A helical minibinder for a proteophosphoglycan from Alphaproteobacteria

The site on this target, a proteophosphoglycan from Alphaproteobacteria, poses a problem of mixed chemistry. Aliphatic and aromatic side chains lie beside charged residues and polar loops, so a binder has to cover nonpolar surface without leaving polar groups cut off from both water and a partner. All structures and binding outcomes here are computed, and none is measured.

Target sequence: MPPTVASRPRGGPGGRSPRECGDLPFVIRRDGTWLYRGSAINRKELVCLFASVLRREEDGSWWLQTPAERGRIEVEDAPFVAVELDWTGEGRRQVLSFRTNVDQVVTAGPDHPIRVAHDILTCEPTPYLLVRPGAGHLGIEARINRAVYYELVALAVPEWVGCRRMLGVWSQGHFFPLGELPTGEE

Starting binder, 69 residues: LKEVSRQQEENRRRIYEHLGRPVSKVTYEEMQDLVPNDPEVARLFREYYRLLQQYHAAEARERAERARQ

Predicted complex (target, then binder):
């Protein structure tokens, strides 16, 4: 009988009393690059380790946090980038799975929706995938990069959503709109 | 830079052997349990942060030396 099995998560850390480290000199850029003191971190294993303890607070602030200690960081947009797409099935039985730049694998569906935001200035769409919830109702997302977005568009089908004709993708029986189709015109 | 890279490769091997999976496959919730209860995981965070600091210090020295040309 291994002790690790018998001791499984009874004593989850109750501590929300991590030691405060203040502001840490990390920035996560929009393209997913991590900076330390202004210089890119070129070692993926470092990035993956720190990403594993990334937290988003209810006020939207970003932290690297363990039960022992925490520090605040800066995130320019989304902290992750979806860099690969794989899929199985067809039609409403299609299942989309994404891999992020930190090697998370996330299946799009009701727990991990795809949403599209539009830039106020350029009207350009920016697609996002929910990776995990934050501490409130703000999510921790991956921005879907351009190459993956083109793959999504290639899989997209038109559907009526109410009176609107939407181009979008199915995954896990849910339809995720990517954009509205023109109605009747050029 | 070679010495830091070699240390990082050894650390990656050791933690993979310890966890049985890559760090990228450990969830946030699992890591919250591991950090206080697994001394090797706690040590990994401290060593990686130290190596990060050493790597960037070495880059800064090289950049400063090159600029003196």
């Amino acid at each position: 009988m291994p002790p690790t099995v018998a001791s499984r998560p009874r004593g989850g850390p109750g501590g929300r009393s991590p030691r405060e480290c203040g502001d840490l000199p990390f920035v996560i850029r929009r393209d997913g690059t991590w900076l330390y003191r202004g210089s890119a971190i070129n070692r993926k294993e470092l990035v993956c380790l720190f990403a594993s303890v990334l937290r988003r607070e209810e006020d939207g602030s970003w932290w690297l946090q363990t039960p022992a200690e925490r520090g605040r960081i800066e995130v320019e947009d989304a902290p992750f980038v979806a860099v690969e797409l794989d899929w199985t099935g067809e039609g409403r039985r299609q299942v989309l799975s994404f891999r992020t730049n930190v090697d998370q694998v996330v299946t799009a569906g009701p727990d991990h929706p795809i949403r599209v935001a539009h830039d106020i200035l350029t009207c350009e769409p920016t697609p996002y995938l929910l990776v995990r919830p934050g501490a409130g109702h703000l999510g921790i997302e991956a921005r879907i990069n351009r190459a993956v977005y083109y793959e999504l568009v290639a899989l997209a089908v038109p559907e009526w959503v109410g009176c609107r004709r939407m181009l979008g993708v199915w995954s896990q029986g849910h339809f995720f709109p990517l954009g509205e189709l023109p109605t009747g015109e050029e | 830079l070679k010495e830091v890279s070699r240390q990082q490769e050894e650390n990656r091997r050791r933690i993979y052997e310890h966890l049985g999976r890559p760090v990228s496959k450990v969830t946030y919730e699992e890591m919250q349990d591991l950090v206080p209860n697994d001394p090797e995981v706690a040590r990994l965070f401290r060593e990686y942060y130290r190596l990060l600091q050493q790597y960037h210090a070495a880059e800064a020295r090289e950049r400063a030396e090159r600029a003196r040309q």

In the starting model, the binder's first helix faces target Arg43 and Glu45. Its second helix runs past target Val53 and the segment from Gln65 to Pro67, and its third covers a patch that includes target Phe26, Tyr36, Leu46, Leu49 and Phe50. Each step makes one or two replacements in the parent, meaning the best design so far, and is compared with it.

Step 1. V35L raises the predicted affinity. In the binder's second helix, Val35 rests against target Thr66, while the longer leucine reaches Pro67 as well, plausibly burying more nonpolar surface. Elsewhere, binder Glu9 gains a salt bridge to target Arg43 and binder Phe45 meets Thr66, while binder Leu44 and Tyr49 lose their packing against target Leu49 and Tyr36, respectively. V35L is carried forward.

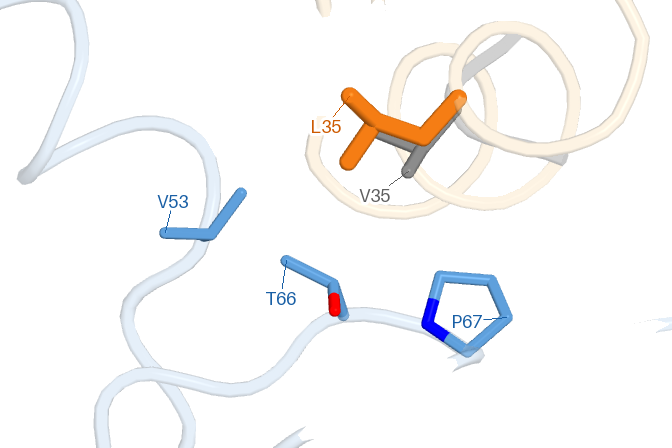
V35L beside target Val53, Thr66 and Pro67, with the old side chain in gray, the new one in orange and target residues in blue. Throughout, dashed lines are the polar contacts of just the one model drawn; the text counts only contacts that most of the models share.

Step 2. The variant with R12Y and Q32L shows far poorer predicted binding. In the parent, Arg12 of the first helix lies against target Glu45, and Gln32 of the second hydrogen-bonds to the backbone of target Gln65 while contacting Thr66 and Pro67. The variant cannot be placed reliably on the target. Leucine's side chain cannot make that hydrogen bond, a possible cause, but this step does not separate the two replacements. Neither is kept.

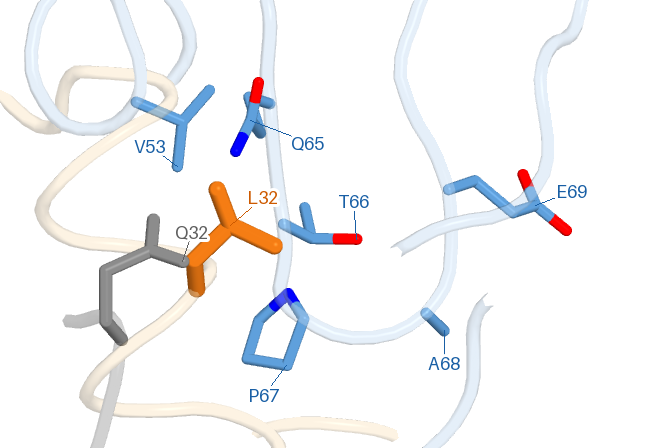
Q32L overlaid on the parent's pose, near target Val53 and Gln65 through Glu69.

Step 3. For Q32S, the predicted outcome is a large loss of affinity. Binder Gln32 now changes alone, and again no dependable bound arrangement emerges. Serine is polar, but probably too short to reach the backbone of target Gln65 or to lie along Thr66 and Pro67. The position seems to need reach as well as hydrogen bonding, and Gln32 stays.

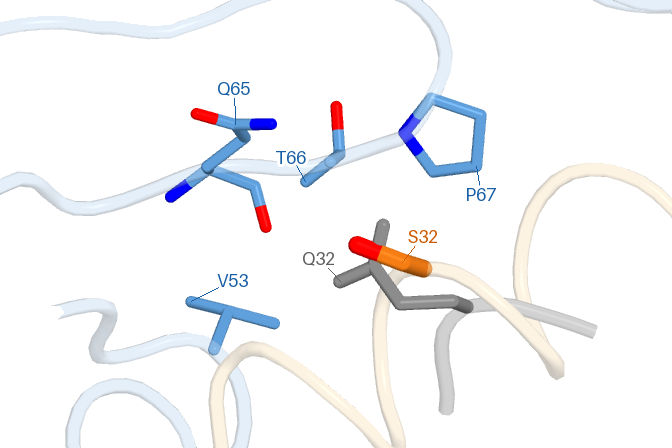
Q32S overlaid on the parent's pose, with target Val53, Gln65, Thr66 and Pro67.

Step 4. The L35E variant's computed affinity for the target falls sharply. Binder Leu35 sits against target Thr66 and Pro67, whereas the glutamate variant has no trustworthy placement. A carboxylate here would likely shed water without finding a compensating charge. Of the side chains compared, the larger hydrocarbon does best, and the parent keeps it.

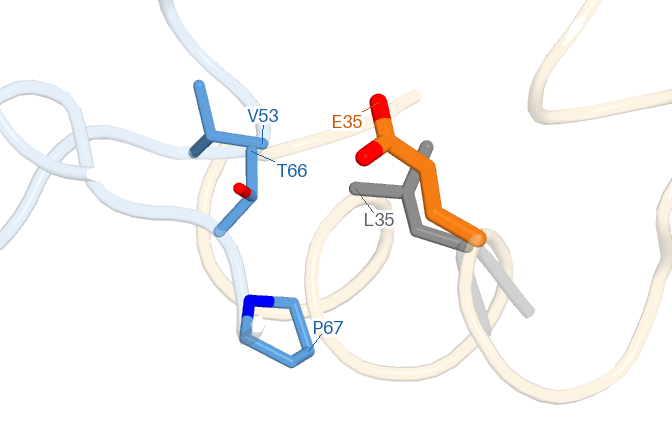
L35E superimposed on the parent's pose, beside target Val53, Thr66 and Pro67.

Step 5. Carrying T27H, the binder is predicted to bind far less well than the parent. Binder Thr27, in the loop before the second helix, only grazes target Ser52, yet with histidine the binding geometry becomes uncertain. So faint a contact does not explain the loss. Threonine may help start the helix, though that is conjecture. The replacement is dropped.

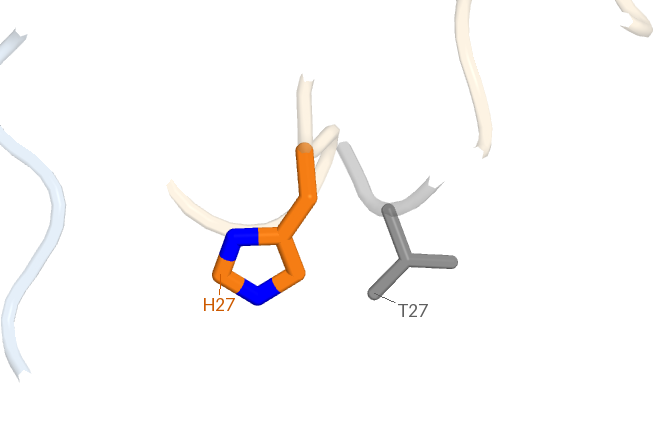
T27H superimposed on the parent's pose, with no target residue close enough to draw.

Step 6. R12E raises this binder's modelled affinity. In the parent, Arg12 lies against target Glu45. Glutamate retains that contact and adds a salt bridge to target Arg43, while the bridge from binder Glu9 to that arginine disappears. The gain suggests that position 12 is a good place from which to pair with Arg43, despite the acidic neighbour. R12E joins V35L in the parent.

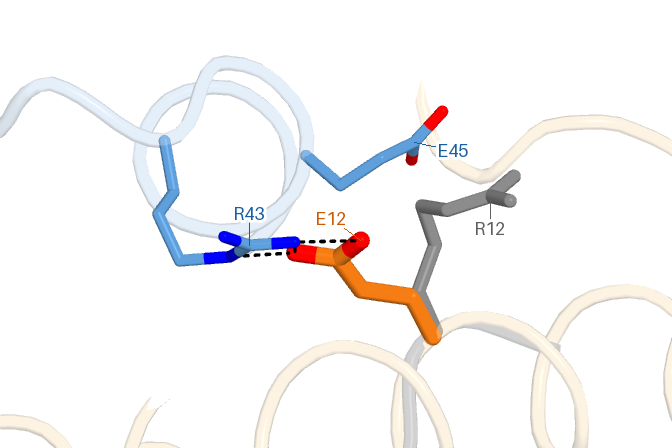
R12E with target Arg43 and Glu45.

Step 7. The S5E variant shows essentially unchanged binding in the prediction. Ser5, early in the binder's first helix, brushes target Arg43, and glutamate there makes no lasting contact with the target. The added charge probably stays in water, where it contributes little. Ser5 is retained.

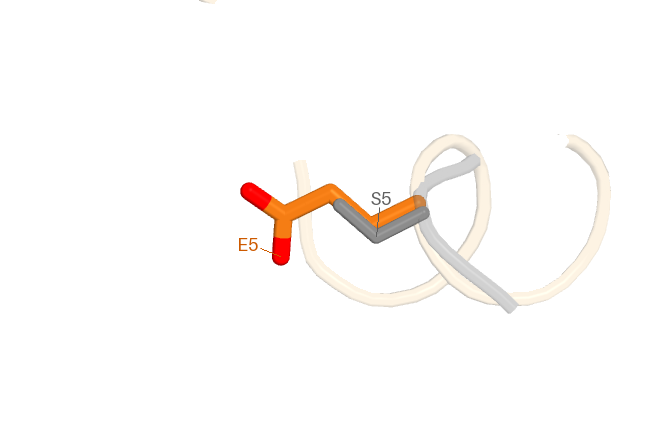
S5E on the binder, with no target residue near enough to be shown.

Step 8. For E9D, the prediction is no appreciable change in affinity. Binder Glu9 has only marginal contact with target Arg43, while the shorter aspartate forms a salt bridge to it. The same arginine also gains a hydrogen bond with binder Gln8 and a backbone hydrogen bond with binder Ser5. These additions bring no clear benefit, perhaps because exposed polar bonds largely replace bonds to water. The parent stands.

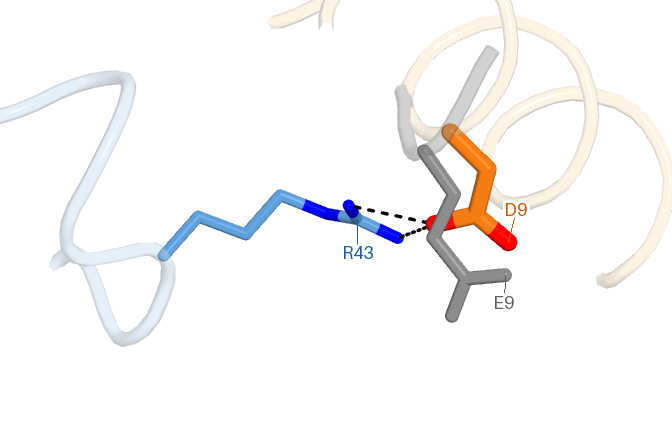
E9D beside target Arg43.

Step 9. The P36A variant's expected affinity increases. Both proline and alanine at this position in the binder's second helix contact target Pro67, and binder Met31 loses its packing against target Val53, so the contacts offer no clear explanation. Alanine restores a backbone NH and may let the helix adopt a more favorable shape. P36A is carried forward.

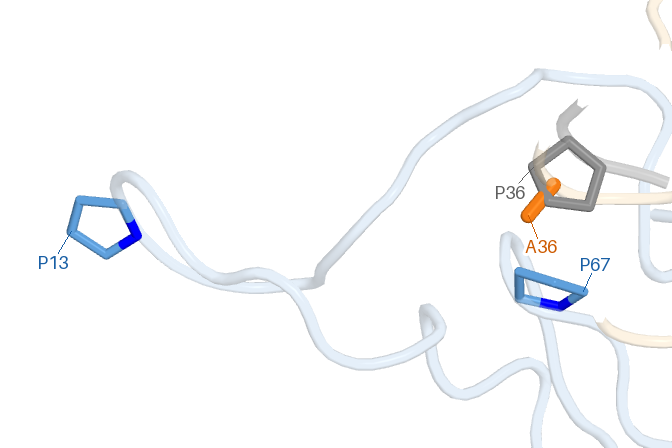
P36A with target Pro13 and Pro67.

Step 10. With Q53K, the binder roughly matches the parent in predicted binding. Gln53, in the binder's third helix, skims target Tyr36, and lysine lies more fully against it. Lysine's methylene groups suit an aromatic neighbour, but any benefit appears too small to matter. The replacement is not adopted.

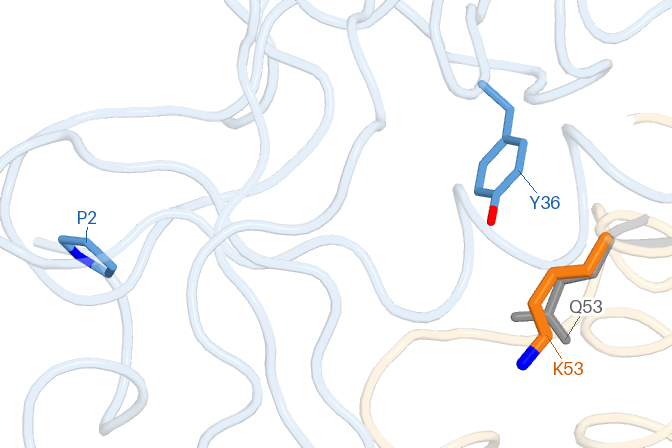
Q53K with target Pro2 and Tyr36.

Step 11. Together, Q8G and R63N greatly lower the predicted affinity. Binder Gln8 lies against target Arg43, whereas glycine scarcely reaches Arg43 or Glu45. In the third helix, binder Arg63 has a faint contact with target Ser39 that asparagine does not sustain. The salt bridge from binder Glu12 to Arg43 also goes, although binder Ser5 gains a backbone hydrogen bond with that arginine. Glycine may both remove packing and loosen the first helix, but its effect is not isolated. Both replacements are discarded.

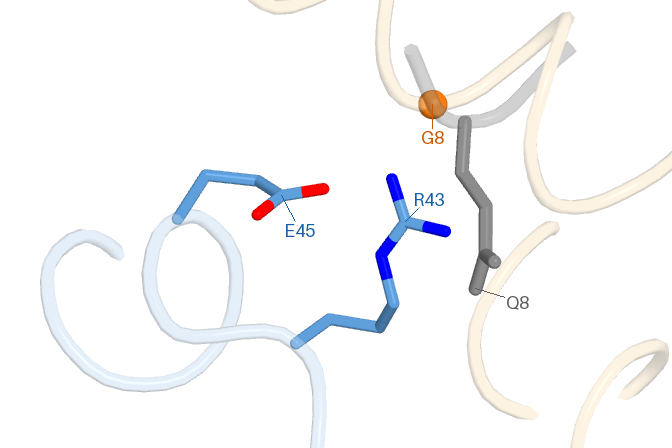
Q8G beside target Arg43 and Glu45.

Step 12. The E9Y variant shows about the same modelled binding as the parent. Glutamate and tyrosine at binder position 9 each make only glancing contact with target Arg43. With aspartate also tolerated, this position seems to matter little once binder Glu12 is present. Glu9 remains.

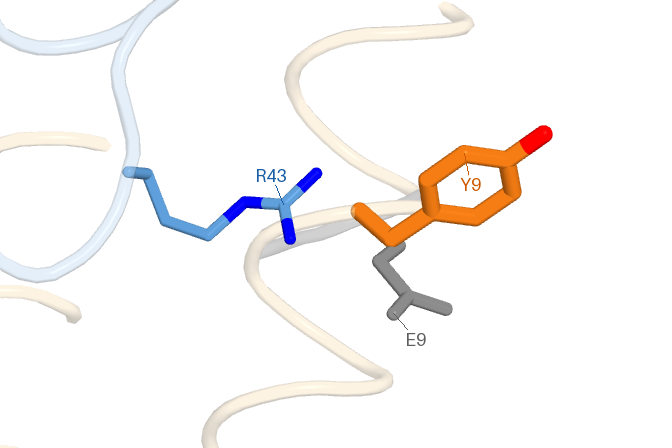
E9Y beside target Arg43.

Step 13. For M31F with E59M, the predicted outcome is a loss of affinity. In the second helix, binder Met31 contacts target Ser52, while phenylalanine meets target Leu49 and Val53 instead. Binder Val23 gains target Cys48, but binder Tyr28 loses its packing against target Leu54 and Arg55. In the third helix, replacing Glu59 removes a light touch on target Ser39. The rigid ring may displace Tyr28, though either replacement could be responsible. Neither is kept.

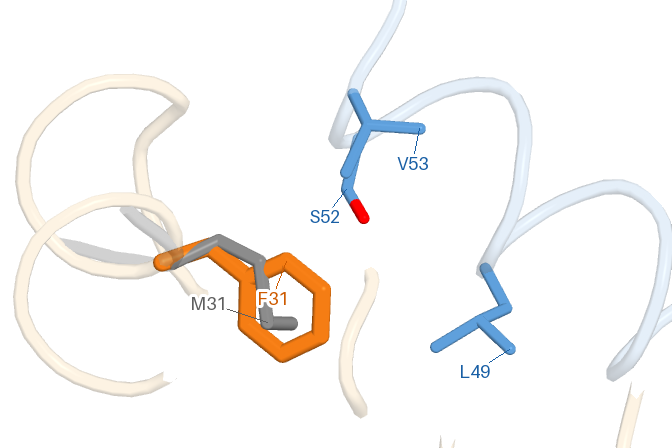
M31F with target Leu49, Ser52 and Val53.

Step 14. The R63K variant's computed affinity is maintained. Arginine and lysine at binder position 63 both sit at the very edge of contact with target Ser39, and the positive charge is conserved. This fits a peripheral role, but does not establish whether asparagine is harmless in step 11. The parent keeps Arg63.

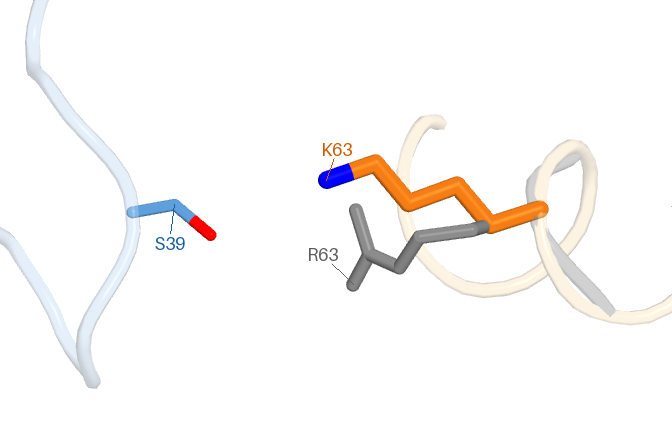
R63K near target Ser39.

Step 15. Carrying I15L, the binder is predicted to bind about as well as the parent. Either side chain at this first-helix position only just reaches target Leu49, and binder Val23 picks up a contact with target Cys48. Exchanging nonpolar isomers at the margin probably changes little of the buried surface. Ile15 stays.

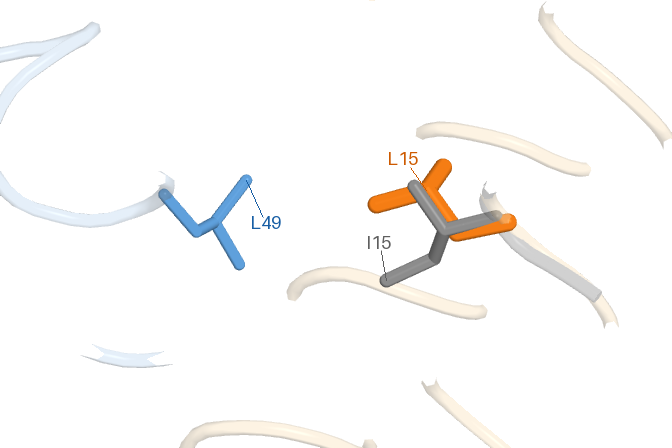
I15L near target Leu49.

Step 16. V41M and Y48A together raise the predicted affinity. Both lie in the binder's third helix. Val41 has no persistent target contact, and methionine there just reaches target Leu49. Binder Tyr48 rests against target Leu46 and Leu49, which alanine only brushes, and binder Val23 gains target Cys48. Removing the bulky ring may let the surfaces settle together, or methionine may improve the binder's own packing, but neither is tested alone. Both are carried forward.

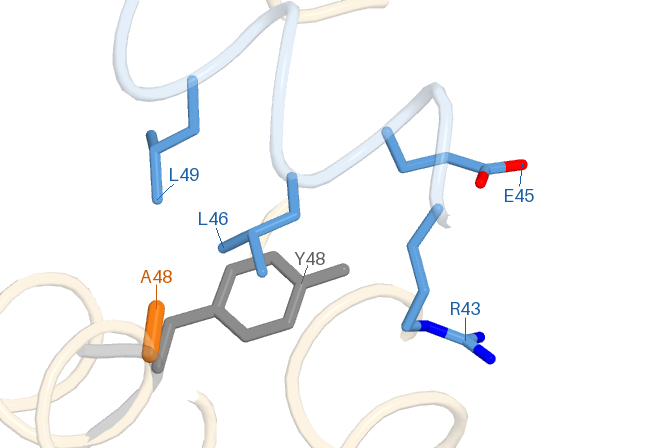
Y48A with target Arg43, Glu45, Leu46 and Leu49.

Step 17. The L52M variant shows little change in predicted binding. Leu52, in the binder's third helix, nestles among target Phe26, Tyr36, Ile41, Leu46 and Phe50. Methionine keeps all of these except Ile41, and binder Gln53 gains a hydrogen bond to target Tyr36. The patch appears to accept either nonpolar side chain of this size. Leu52 is retained.

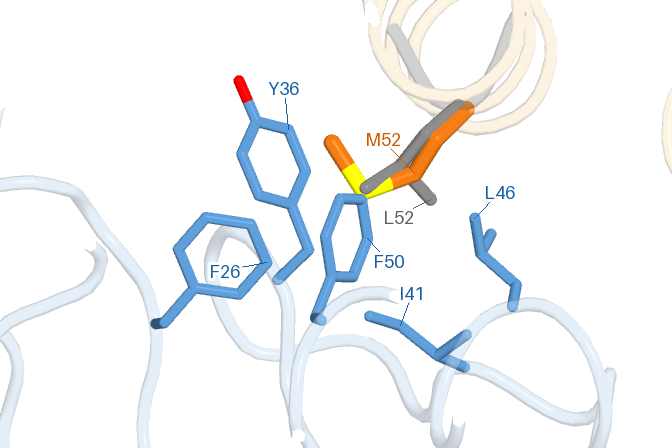
L52M among target Phe26, Tyr36, Ile41, Leu46 and Phe50.

The best design of the series is the variant from step 16, carrying R12E, V35L, P36A, V41M and Y48A. Its predicted binding is far better than that of the start, and its interface is modelled with confidence.

Final binder: LKEVSRQQEENERRIYEHLGRPVSKVTYEEMQDLLANDPEMARLFREAYRLLQQYHAAEARERAERARQ

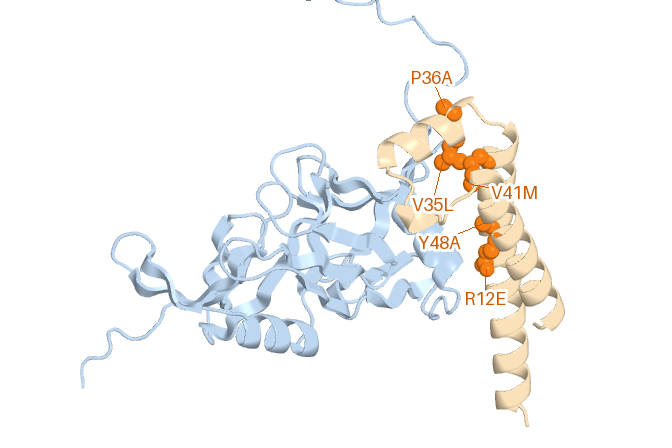
The final complex, with the target in pale blue, the binder in pale orange and the side chains that differ from the start as orange spheres.

The predictions favor a nonpolar centre with well-placed polar partners around it. Binder Phe45, Tyr49 and Leu52 cover the target's hydrophobic patch around Phe50, and binder Tyr28 lies along target Val53, Leu54 and Arg55. Of these binder positions only 52 is varied, and it accepts leucine or methionine. Binder Val23, Ser24 and His56 extend the interface, but are also untested.

Facing target Gln65 to Pro67, the predictions favor glutamine at binder position 32, where it reaches the target backbone, with leucine at 35 and alanine at 36. Facing target Arg43, they favor glutamate at 12, with Gln8 retained alongside. Methionine at 41 and alanine at 48 are favored as a pair. The single replacements at binder positions 5, 9, 15, 53 and 63 make little difference, even when they add contacts.

The predictions argue against shortening binder Gln32 to serine, placing an acid at 35 or exchanging Thr27 for histidine. They also disfavor R12Y with Q32L, Q8G with R63N, and M31F with E59M, each judged only as a pair.